The binder covers a largely helical face of NusB, a bacterial transcription antitermination protein, here from Candidatus Hepatoplasma crinochetorum. Glutamates dot this surface, with a histidine, a glutamine and some hydrophobic side chains among them. The structures and binding effects below may be plausible, but all are computed and none measured.

Target sequence: MNAKFDYSDRKKMIYFFYKQFLLEQIEEKMIEDLHQNFSEYHFSEQEEKEVLKIINNFSELKLKIKKVLPSDWKWERINNLEKSILIYTAAEMIIFKQKKAIAIDNAIKYAKKYCDLKTYRLLNLILDKIEI

Starting antibody Fv: VH: QVQLQQSDAELVKPGASVKISCKASGYTFTSNNMHWVKQKPEQGLEWIGYISPKDGYTKYNEKFKGKATLTADKSSSTAYMQLNSLTSEDSAVYFCKMYIEGYWGQGTTLTVSS VL: DIVMTQSQKFMSTSLGNRVSVTCKASQNILKLLAWFQQKPGQSPKTLIYSASKRHSGVPDRFTGSGSGTDFTLTINNVQSEDLAEYFCQQYYGSSQTFGGGTKLEIK

Here is the predicted structure of the unmutated complex.
Amino acid sequence: MNAKFDYSDRKKMIYFFYKQFLLEQIEEKMIEDLHQNFSEYHFSEQEEKEVLKIINNFSELKLKIKKVLPSDWKWERINNLEKSILIYTAAEMIIFKQKKAIAIDNAIKYAKKYCDLKTYRLLNLILDKIEI
Amino acid sequence: QVQLQQSDAELVKPGASVKISCKASGYTFTSNNMHWVKQKPEQGLEWIGYISPKDGYTKYNEKFKGKATLTADKSSSTAYMQLNSLTSEDSAVYFCKMYIEGYWGQGTTLTVSS
Amino acid sequence: DIVMTQSQKFMSTSLGNRVSVTCKASQNILKLLAWFQQKPGQSPKTLIYSASKRHSGVPDRFTGSGSGTDFTLTINNVQSEDLAEYFCQQYYGSSQTFGGGTKLEIK
């Protein structure tokens, strides 16, 4: 199954993981939420498969992001929207094999629209350092 | 107390359509998907699909596309399943159910007989 | 679709015994598995969800175990009211699928 990488799909994915971080869900609860009745957005069968792949690799994605955080940063201090953008963009690069430059550009476009200036600069710094 | 009350048993002729209801009470109807399951004694349980009562979104098992149509009425907290072009293969007990931790309806027996 | 296999269709036991009903998934489903009990003439009743968590009101003698692909429902101290068919169900995938069921008879 081919993954979708257009802007509308990214918005749904980022909101989904934002909710999971906000509610501090463990992976099994994320899957239950994916299927039970997510009230704001409905995922296609293909999108559900993509979300499942991200959830199945959640710990590895998180570890790869943590490895490249600035030395005085803790994961717990990153806000939930930033965490969501980082997780999804890391998944684009690592799981879905999107070119790094394209995945980062997409993340920055999203951040410029919905986040302040500090956020997009932080995301760029972190995402550029992620090892594939 | 969460309760899913289904409509009474149906006896119908081949080629007809039937509409089975599932009235929900004891929870916010629009906060959960309503699932439908078919049971035949020798074939076990088959998932038909679900409806999101909030906005009418549906998802179907491919086997039941064209056979089943799921709808919901928010004002009466009732989900419906219509089965079309009935054959003897559609004779079964049909259940509505909430997702995993949810409750099952009591079942509606459908008999398709010439 | 994720295929759920209950290899034993029928099992017999005596009151007070311990029985195990098994279920195998065709792929890793983590712990996203439920067990249902269906007594003759009744609708299914949830026993276990998340592979091992008992649903409200389910006696302690029902236990679930396993993860990944291999799952077990264990009934300790079997009672006469445990005469039923037992189904597993996965909810990892977007489509739900059920095992074929295991009928438990009490001698």
């Amino acid at each position: 199954m081919n993954a979708k990488f257009d802007y509308s799909d990214r918005k749904k994915m980022i909101y989904f993981f934002y909710k999971q971080f906000l509610l501090e869900q463990i992976e099994e609860k994320m899957i239950e939420d994916l299927h039970q009745n997510f009230s704001e957005y409905h995922f296609s069968e293909q999108e559900e498969k993509e979300v499942l792949k991200i959830i199945n690799n959640f710990s590895e994605l998180k570890l790869k992001i943590k490895k490249v955080l600035p030395s005085d940063w803790k994961w717990e201090r990153i806000n939930n929207l930033e965490k969501s953008i980082l997780i999804y963009t890391a998944a684009e690069m690592i799981i879905f094999k999107q070119k790094k430059a394209i995945a980062i550009d997409n993340a920055i476009k999203y951040a410029k629209k919905y986040c302040d200036l500090k956020t997009y600069r932080l995301l760029n710094l972190i995402l550029d350092k992620i090892e594939i | 107390q969460v309760q899913l009350q289904q409509s009474d048993a149906e006896l119908v002729k081949p080629g007809a359509s039937v509409k089975i209801s599932c009235k929900a009470s004891g929870y916010t109807f629009t906060s959960n998907n309503m699932h439908w399951v078919k049971q035949k004694p020798e074939q076990g349980l088959e998932w038909i699909g679900y409806i999101s009562p909030k906005d009418g979104y549906t998802k179907y098992n491919e086997k039941f596309k064209g056979k089943a149509t799921l709808t919901a009425d928010k004002s009466s907290s009732t989900a419906y399943m219509q089965l079309n072009s009935l054959t003897s293969e559609d004779s079964a007990v049909y259940f509505c159910k909430m997702y995993i931790e949810g409750y099952w309806g009591q079942g509606t027996t459908l008999t398709v007989s010439s | 679709d994720i295929v759920m296999t209950q290899s034993q269709k029928f099992m017999s036991t005596s009151l007070g015994n311990r029985v195990s009903v098994t279920c195998k998934a065709s792929q890793n489903i983590l712990k996203l598995l439920a067990w249902f009990q269906q007594k003759p003439g009744q609708s299914p009743k949830t026993l276990i969800y998340s592979a091992s968590k008992r649903h409200s009101g389910v006696p302690d003698r029902f236990t679930g175990s396993g993860s990944g692909t291999d799952f077990t429902l264990t009934i300790n101290n079997v009672q006469s009211e445990d005469l039923a068919e037992y189904f597993c169900q996965q909810y990892y995938g977007s489509s739900q699928t059920f095992g074929g069921g295991t009928k438990l008879e009490i001698k």

Numbering runs sequentially along each chain. Antibody residues are labelled heavy or light, and unlabelled residues belong to the target. Each variant is built on, and compared with, the best design so far, called the parent sequence.

## Variant 1

Heavy N33F, heavy K54R and light L32S together rank far worse. In the parent sequence, heavy N33 in CDR-H1 hydrogen bonds to the backbone of H35 and Q36, heavy K54 bonds to S39, and light L32 rests against E28, I31 and E32.

Phenylalanine cannot replace an amide's hydrogen bonds, and serine offers less packing surface than leucine. Either could matter, but the variant has no reliable pose to inspect.

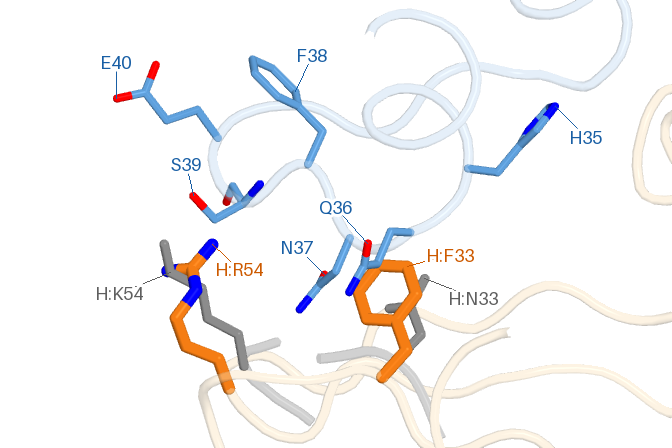
Heavy N33F and K54R overlaid on the parent pose near H35, Q36 and S39, with old side chains gray, new ones orange and target residues blue. These views use one predicted model apiece and draw its polar contacts as dashes; some don't hold up in repeat predictions, and the text doesn't count them.

## Variant 2

With heavy S52G, light L30F and light Y92D, the antibody is far less likely to bind, by the model. Heavy S52 has no stable contact to lose, and light L30 only grazes the target. Light Y92 in CDR-L3, however, lies against I31, L52 and N56, hydrogen bonding to N56 and, through its backbone, to H35.

No convincing complex emerges. Putting a charge against hydrophobic residues is the obvious suspect, though the mutations are not separated here.

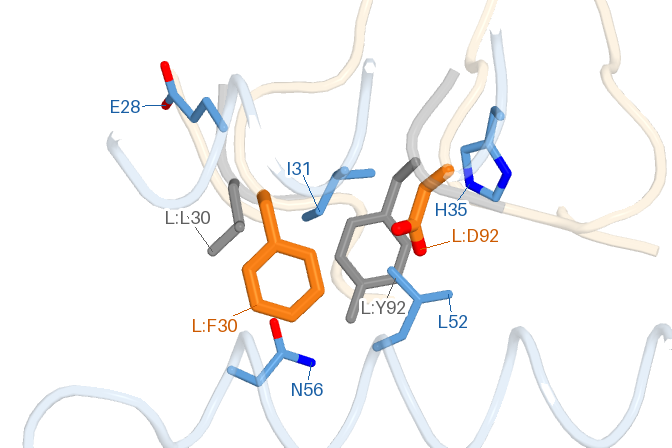
Light Y92D and L30F overlaid on the parent pose beside I31, L52 and N56.

## Variant 3

Combining heavy Y99D, light Y91F and light Y92N gives much weaker predicted binding. Heavy Y99 in CDR-H3 normally lies across E32, H35 and Q36, and light Y91 also touches E32.

The variant cannot be placed confidently. It removes two aromatic rings and may bring an aspartate close to E32, so both lost packing and charge repulsion are plausible.

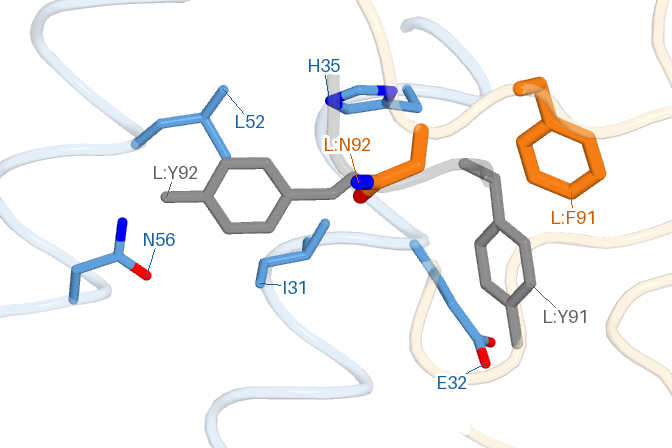
Light Y92N and Y91F with I31, E32, H35, L52 and N56.

## Variant 4

Light K31R, L32A and Y49R rank better as a set. In CDR-L1, light K31 only brushes E28, whereas the arginine packs against it and forms a salt bridge. Light A32 keeps the leucine's contact with I31 but gives up E28 and E32. The framework residue light R49 reaches E32 for a salt bridge where tyrosine had no steady contact, although it also sits near the positive K29.

Light L30 now touches N56 and light S50 touches E28, while heavy K54 loses its bond to S39. Added positive charge plausibly suits this acidic stretch. This becomes the parent sequence.

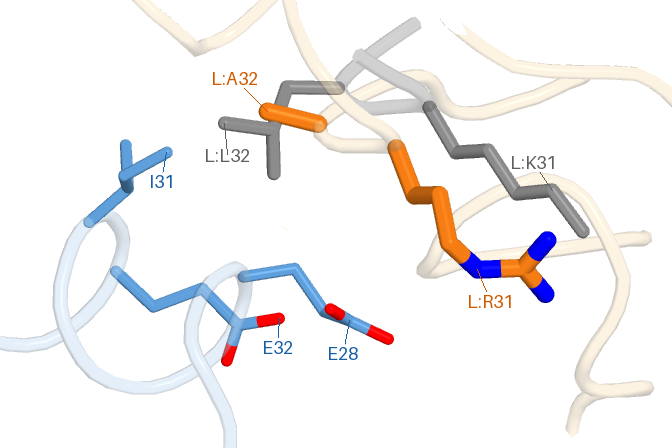
Light L32A and K31R beside E28, I31 and E32.

## Variant 5

Light Y92K alone ranks far worse. The tyrosine covers I31 and L52, and with lysine no dependable pose is found. A flexible, charged side chain is probably a poor cover for this hydrophobic patch, however acidic the surroundings.

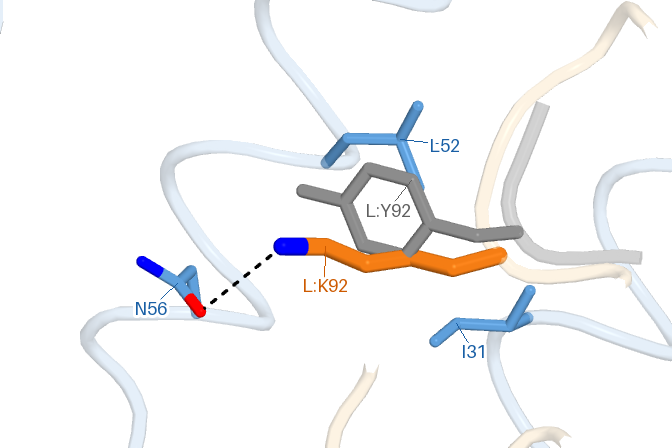
Light Y92K with I31, L52 and N56.

## Variant 6

Light Y92I is predicted to bind more weakly. Isoleucine keeps the backbone hydrogen bond to H35 and the packing on L52, but loses I31. Light A32 also lets go of I31, and light Y91 of E32. Hydrophobicity seems to do part of the job, while spanning the patch may take a ring.

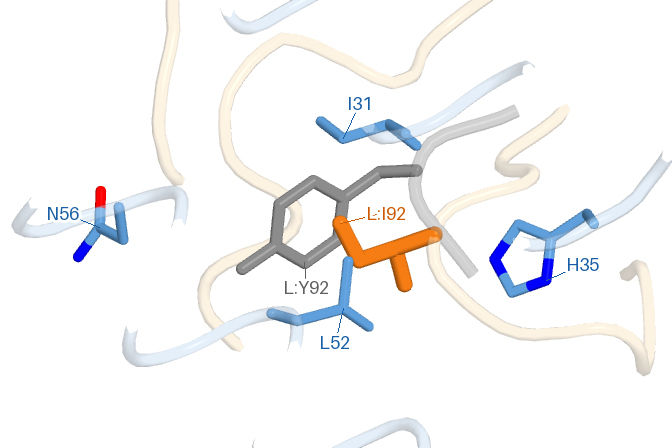
Light Y92I among I31, H35, L52 and N56.

## Variant 7

By the model, heavy N33D, heavy I100F and light Y92N make binding far less likely. In the parent sequence, heavy N33 bonds to the H35 backbone and touches F38, while heavy I100 has no steady partner.

Aspartate cannot donate a hydrogen bond as asparagine does, and the ring over I31 and L52 is gone again. Without a trustworthy pose, the cause stays open.

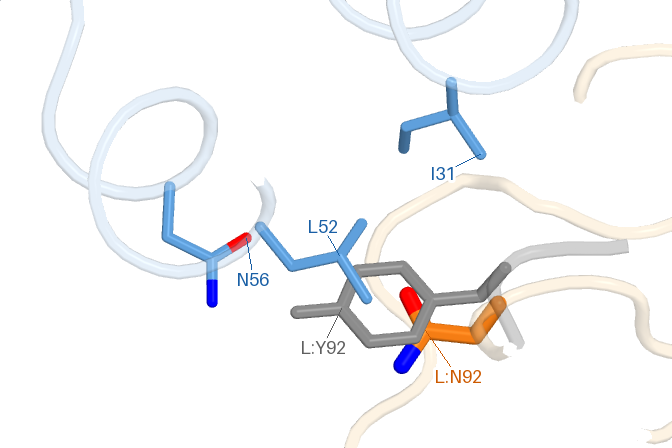
Light Y92N overlaid on the parent pose near I31, L52 and N56.

## Variant 8

The pair light L30E and S94H ranks much worse. Light L30 had been resting on N56, and light S94 hydrogen bonding to E48. The new contacts cannot be modelled confidently. Glutamate may be repelled by the acidic face, or histidine may be too bulky for the serine's place.

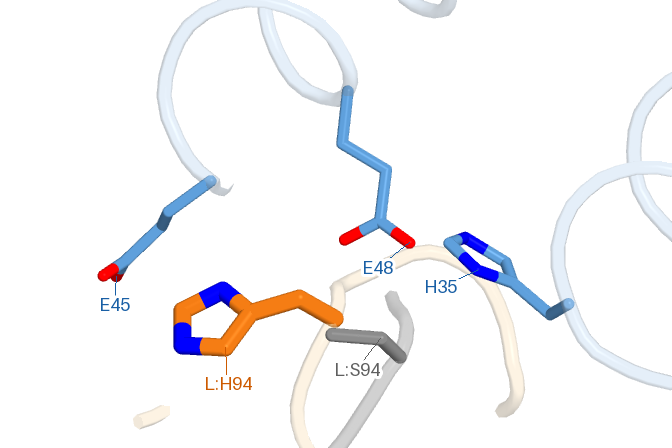
Light S94H near H35, E45 and E48.

## Variant 9

Reverting with light R31K leaves the ranking about the same. The salt bridge and packing with E28 shrink to a glancing touch, so they appear dispensable. That suggests the gain in variant 4 owes more to light L32A, light Y49R or both. The parent sequence keeps arginine.

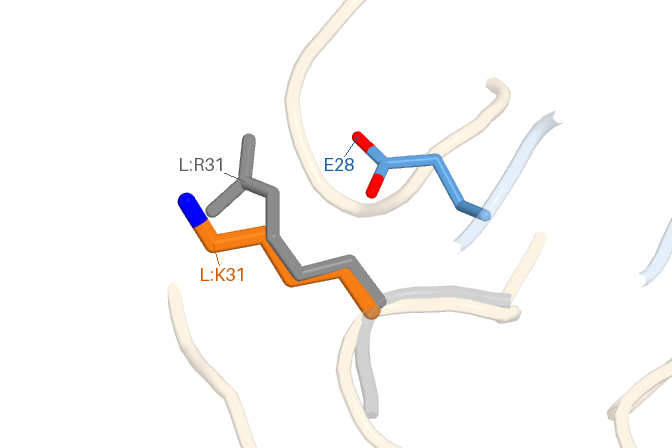
Light R31K next to E28.

## Variant 10

On its own, light Y92D is predicted to bind far more weakly. No reliable pose replaces the tyrosine's contacts with I31, L52 and H35. Since lysine fares as badly, the problem is probably lost hydrophobic cover more than the sign of the charge. This mutation could by itself account for variant 2.

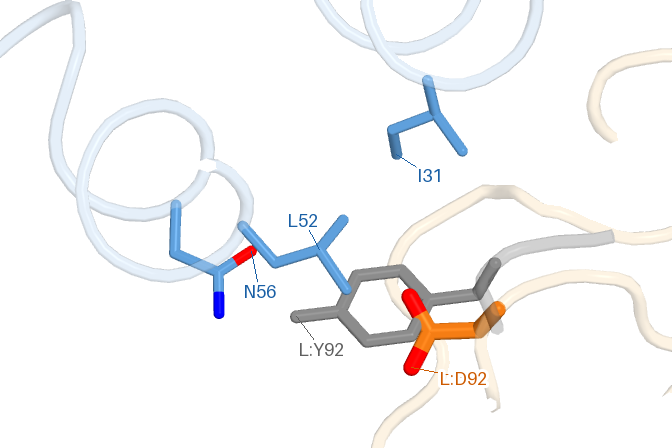
Light Y92D overlaid on the parent pose beside I31, L52 and N56.

## Variant 11

Heavy N32T with light S50A is more likely to bind, by the model. Heavy position 32 trades contact with F38 for a hydrogen bond to Q36, which suits threonine's hydroxyl. In CDR-L2, light A50 rests on E28 just as serine did. Heavy Y99 also gains a bond to the E32 backbone.

Neither mutation is tested alone, and both pass into the parent sequence.

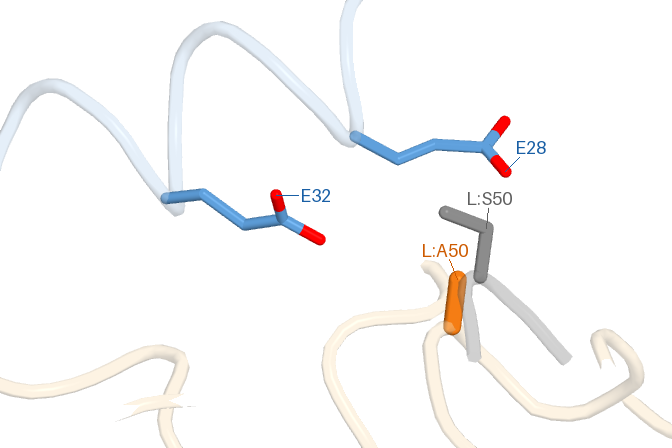
Light S50A with E28 and E32.

## Variant 12

Light G93D ranks better. The glycine's backbone hydrogen bond to H35 disappears, and aspartate only skims H35 and L52, so local contacts do not explain the gain.

In CDR-H2, heavy Y50 gains a bond to the H35 backbone. Heavy D55 and heavy Y57 leave H42, the former to bond with S39 and the latter to pack on F38. Heavy Y99 loses its bond to the E32 backbone. The benefit may come from this resettling, and the mutation joins the parent sequence.

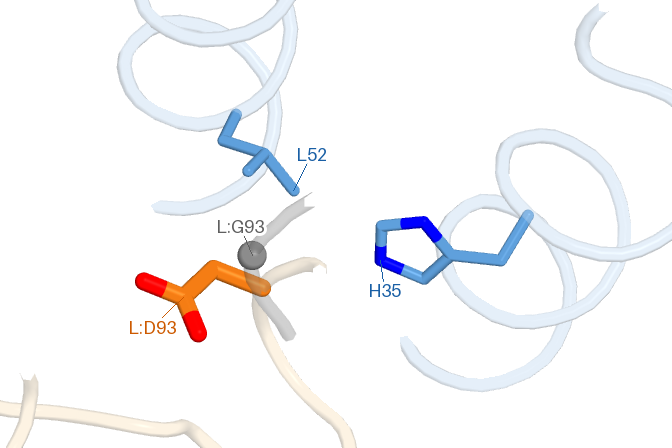
Light G93D near H35 and L52.

## Variant 13

Predicted binding weakens with heavy N33H, heavy I100Y and light Y92H. Heavy H33 still bonds to the H35 backbone and touches Q36, but lacks the asparagine's hydrogen bonds to Q36. Heavy Y100 packs on E32, as isoleucine now does in the parent sequence. Light H92 retains most of the tyrosine's contacts, apart from a bond to the L52 backbone.

Heavy Y50, D55 and Y57 also lose their newly gained contacts, with heavy Y57 returning to H42. A thinner hydrogen bond network may be the cost.

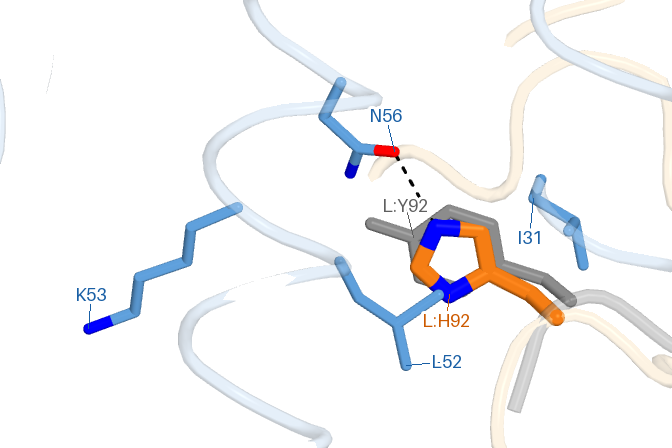
Light Y92H with I31, L52, K53 and N56.

## Variant 14

Heavy Y99F, heavy I100V and light L30Y rank far worse. Heavy F99 holds H35 and Q36 but loses E32, as does the shorter heavy V100. Light Y30 keeps E27 but exchanges I55 and N56 for I31, and light N28 comes away from N56.

Light Y91 gains a backbone bond to H35, which apparently cannot make up for the looser grip on E32 and N56.

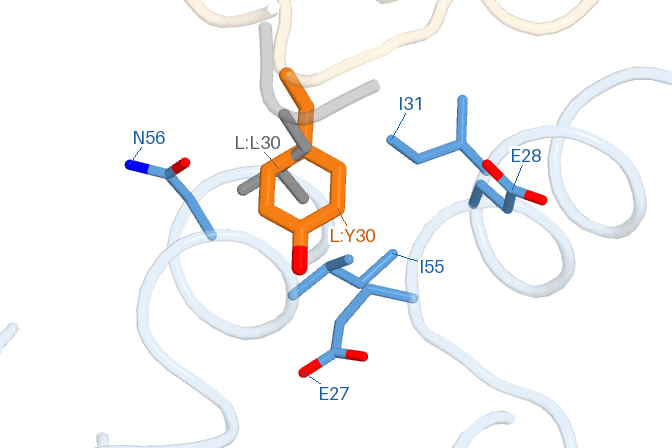
Light L30Y among E27, E28, I31, I55 and N56.

## Variant 15

The model makes binding far less likely with heavy Y57N, K59G and Y99P. Heavy N57 leaves F38 and S39 and only grazes H42, glycine removes the heavy K59 salt bridge to E48, and heavy P99 keeps only Q36.

The pose shifts, bringing heavy E101 near the like-charged E32 and costing hydrogen bonds from heavy T32, N33 and Y50. Light Y91 picks up I31 and H35, but presumably too much support is gone.

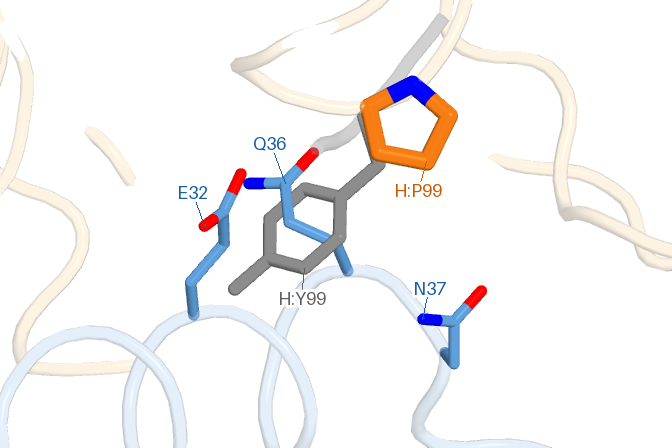
Heavy Y99P near E32, Q36 and N37, with the old binder laid onto the new pose.

## Variant 16

Heavy Y50E, D55M and Y57L give far weaker predicted binding. The original residues bond to the H35 backbone, bond to S39, and pack on F38 and S39, respectively. No credible pose results, perhaps because glutamate and methionine poorly replace those hydrogen bonds and leucine lacks a flat ring.

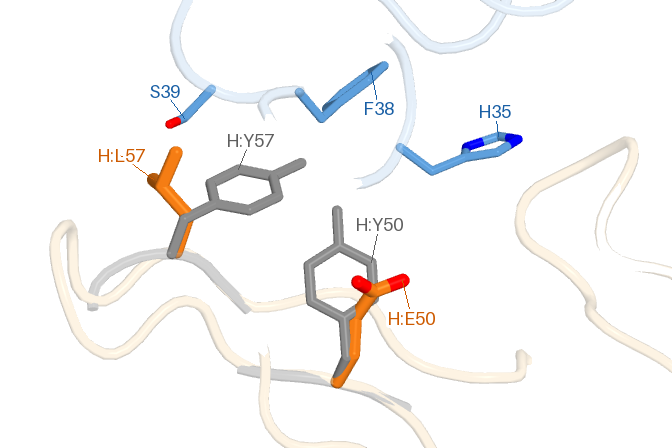
Heavy Y50E and Y57L overlaid on the parent pose near H35, F38 and S39.

## What the predictions favor

The best design is variant 12, carrying heavy N32T and light K31R, L32A, Y49R, S50A and G93D. It ranks far better than the start, with a moderately confident interface.

Final sequence: VH: QVQLQQSDAELVKPGASVKISCKASGYTFTSTNMHWVKQKPEQGLEWIGYISPKDGYTKYNEKFKGKATLTADKSSSTAYMQLNSLTSEDSAVYFCKMYIEGYWGQGTTLTVSS VL: DIVMTQSQKFMSTSLGNRVSVTCKASQNILRALAWFQQKPGQSPKTLIRAASKRHSGVPDRFTGSGSGTDFTLTINNVQSEDLAEYFCQQYYDSSQTFGGGTKLEIK

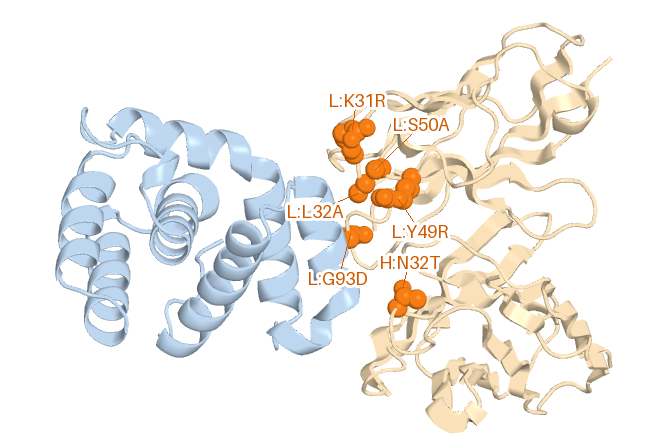
The final complex, with the target pale blue, the binder pale orange and side chains changed from the start as orange spheres.

The clearest predicted preference is for tyrosine at light 92, covering I31 and L52 and bonding to N56. Isoleucine falls short there, and either charge does far worse.

Evidence elsewhere comes mostly from grouped mutations. Around H35 and Q36, the predictions favor compact hydrogen bonders at heavy 32 and 33, with tyrosines at heavy 50 and 99. Heavy Y57 and D55 serve F38 and S39, while light L30 and N28 hold N56. The glutamates appear to suit positive partners, light R49 for E32 and heavy K59 for E48, alongside a small residue at light 32. Lysine and arginine do about equally well at light 31.

Avoid stripping the aromatic contacts, replacing heavy N33 with a ring, or putting charge on the hydrophobic patch. Acidic residues need judging by position: aspartate is favored at light 93, where it hardly meets the target, and strongly disfavored next door at light 92.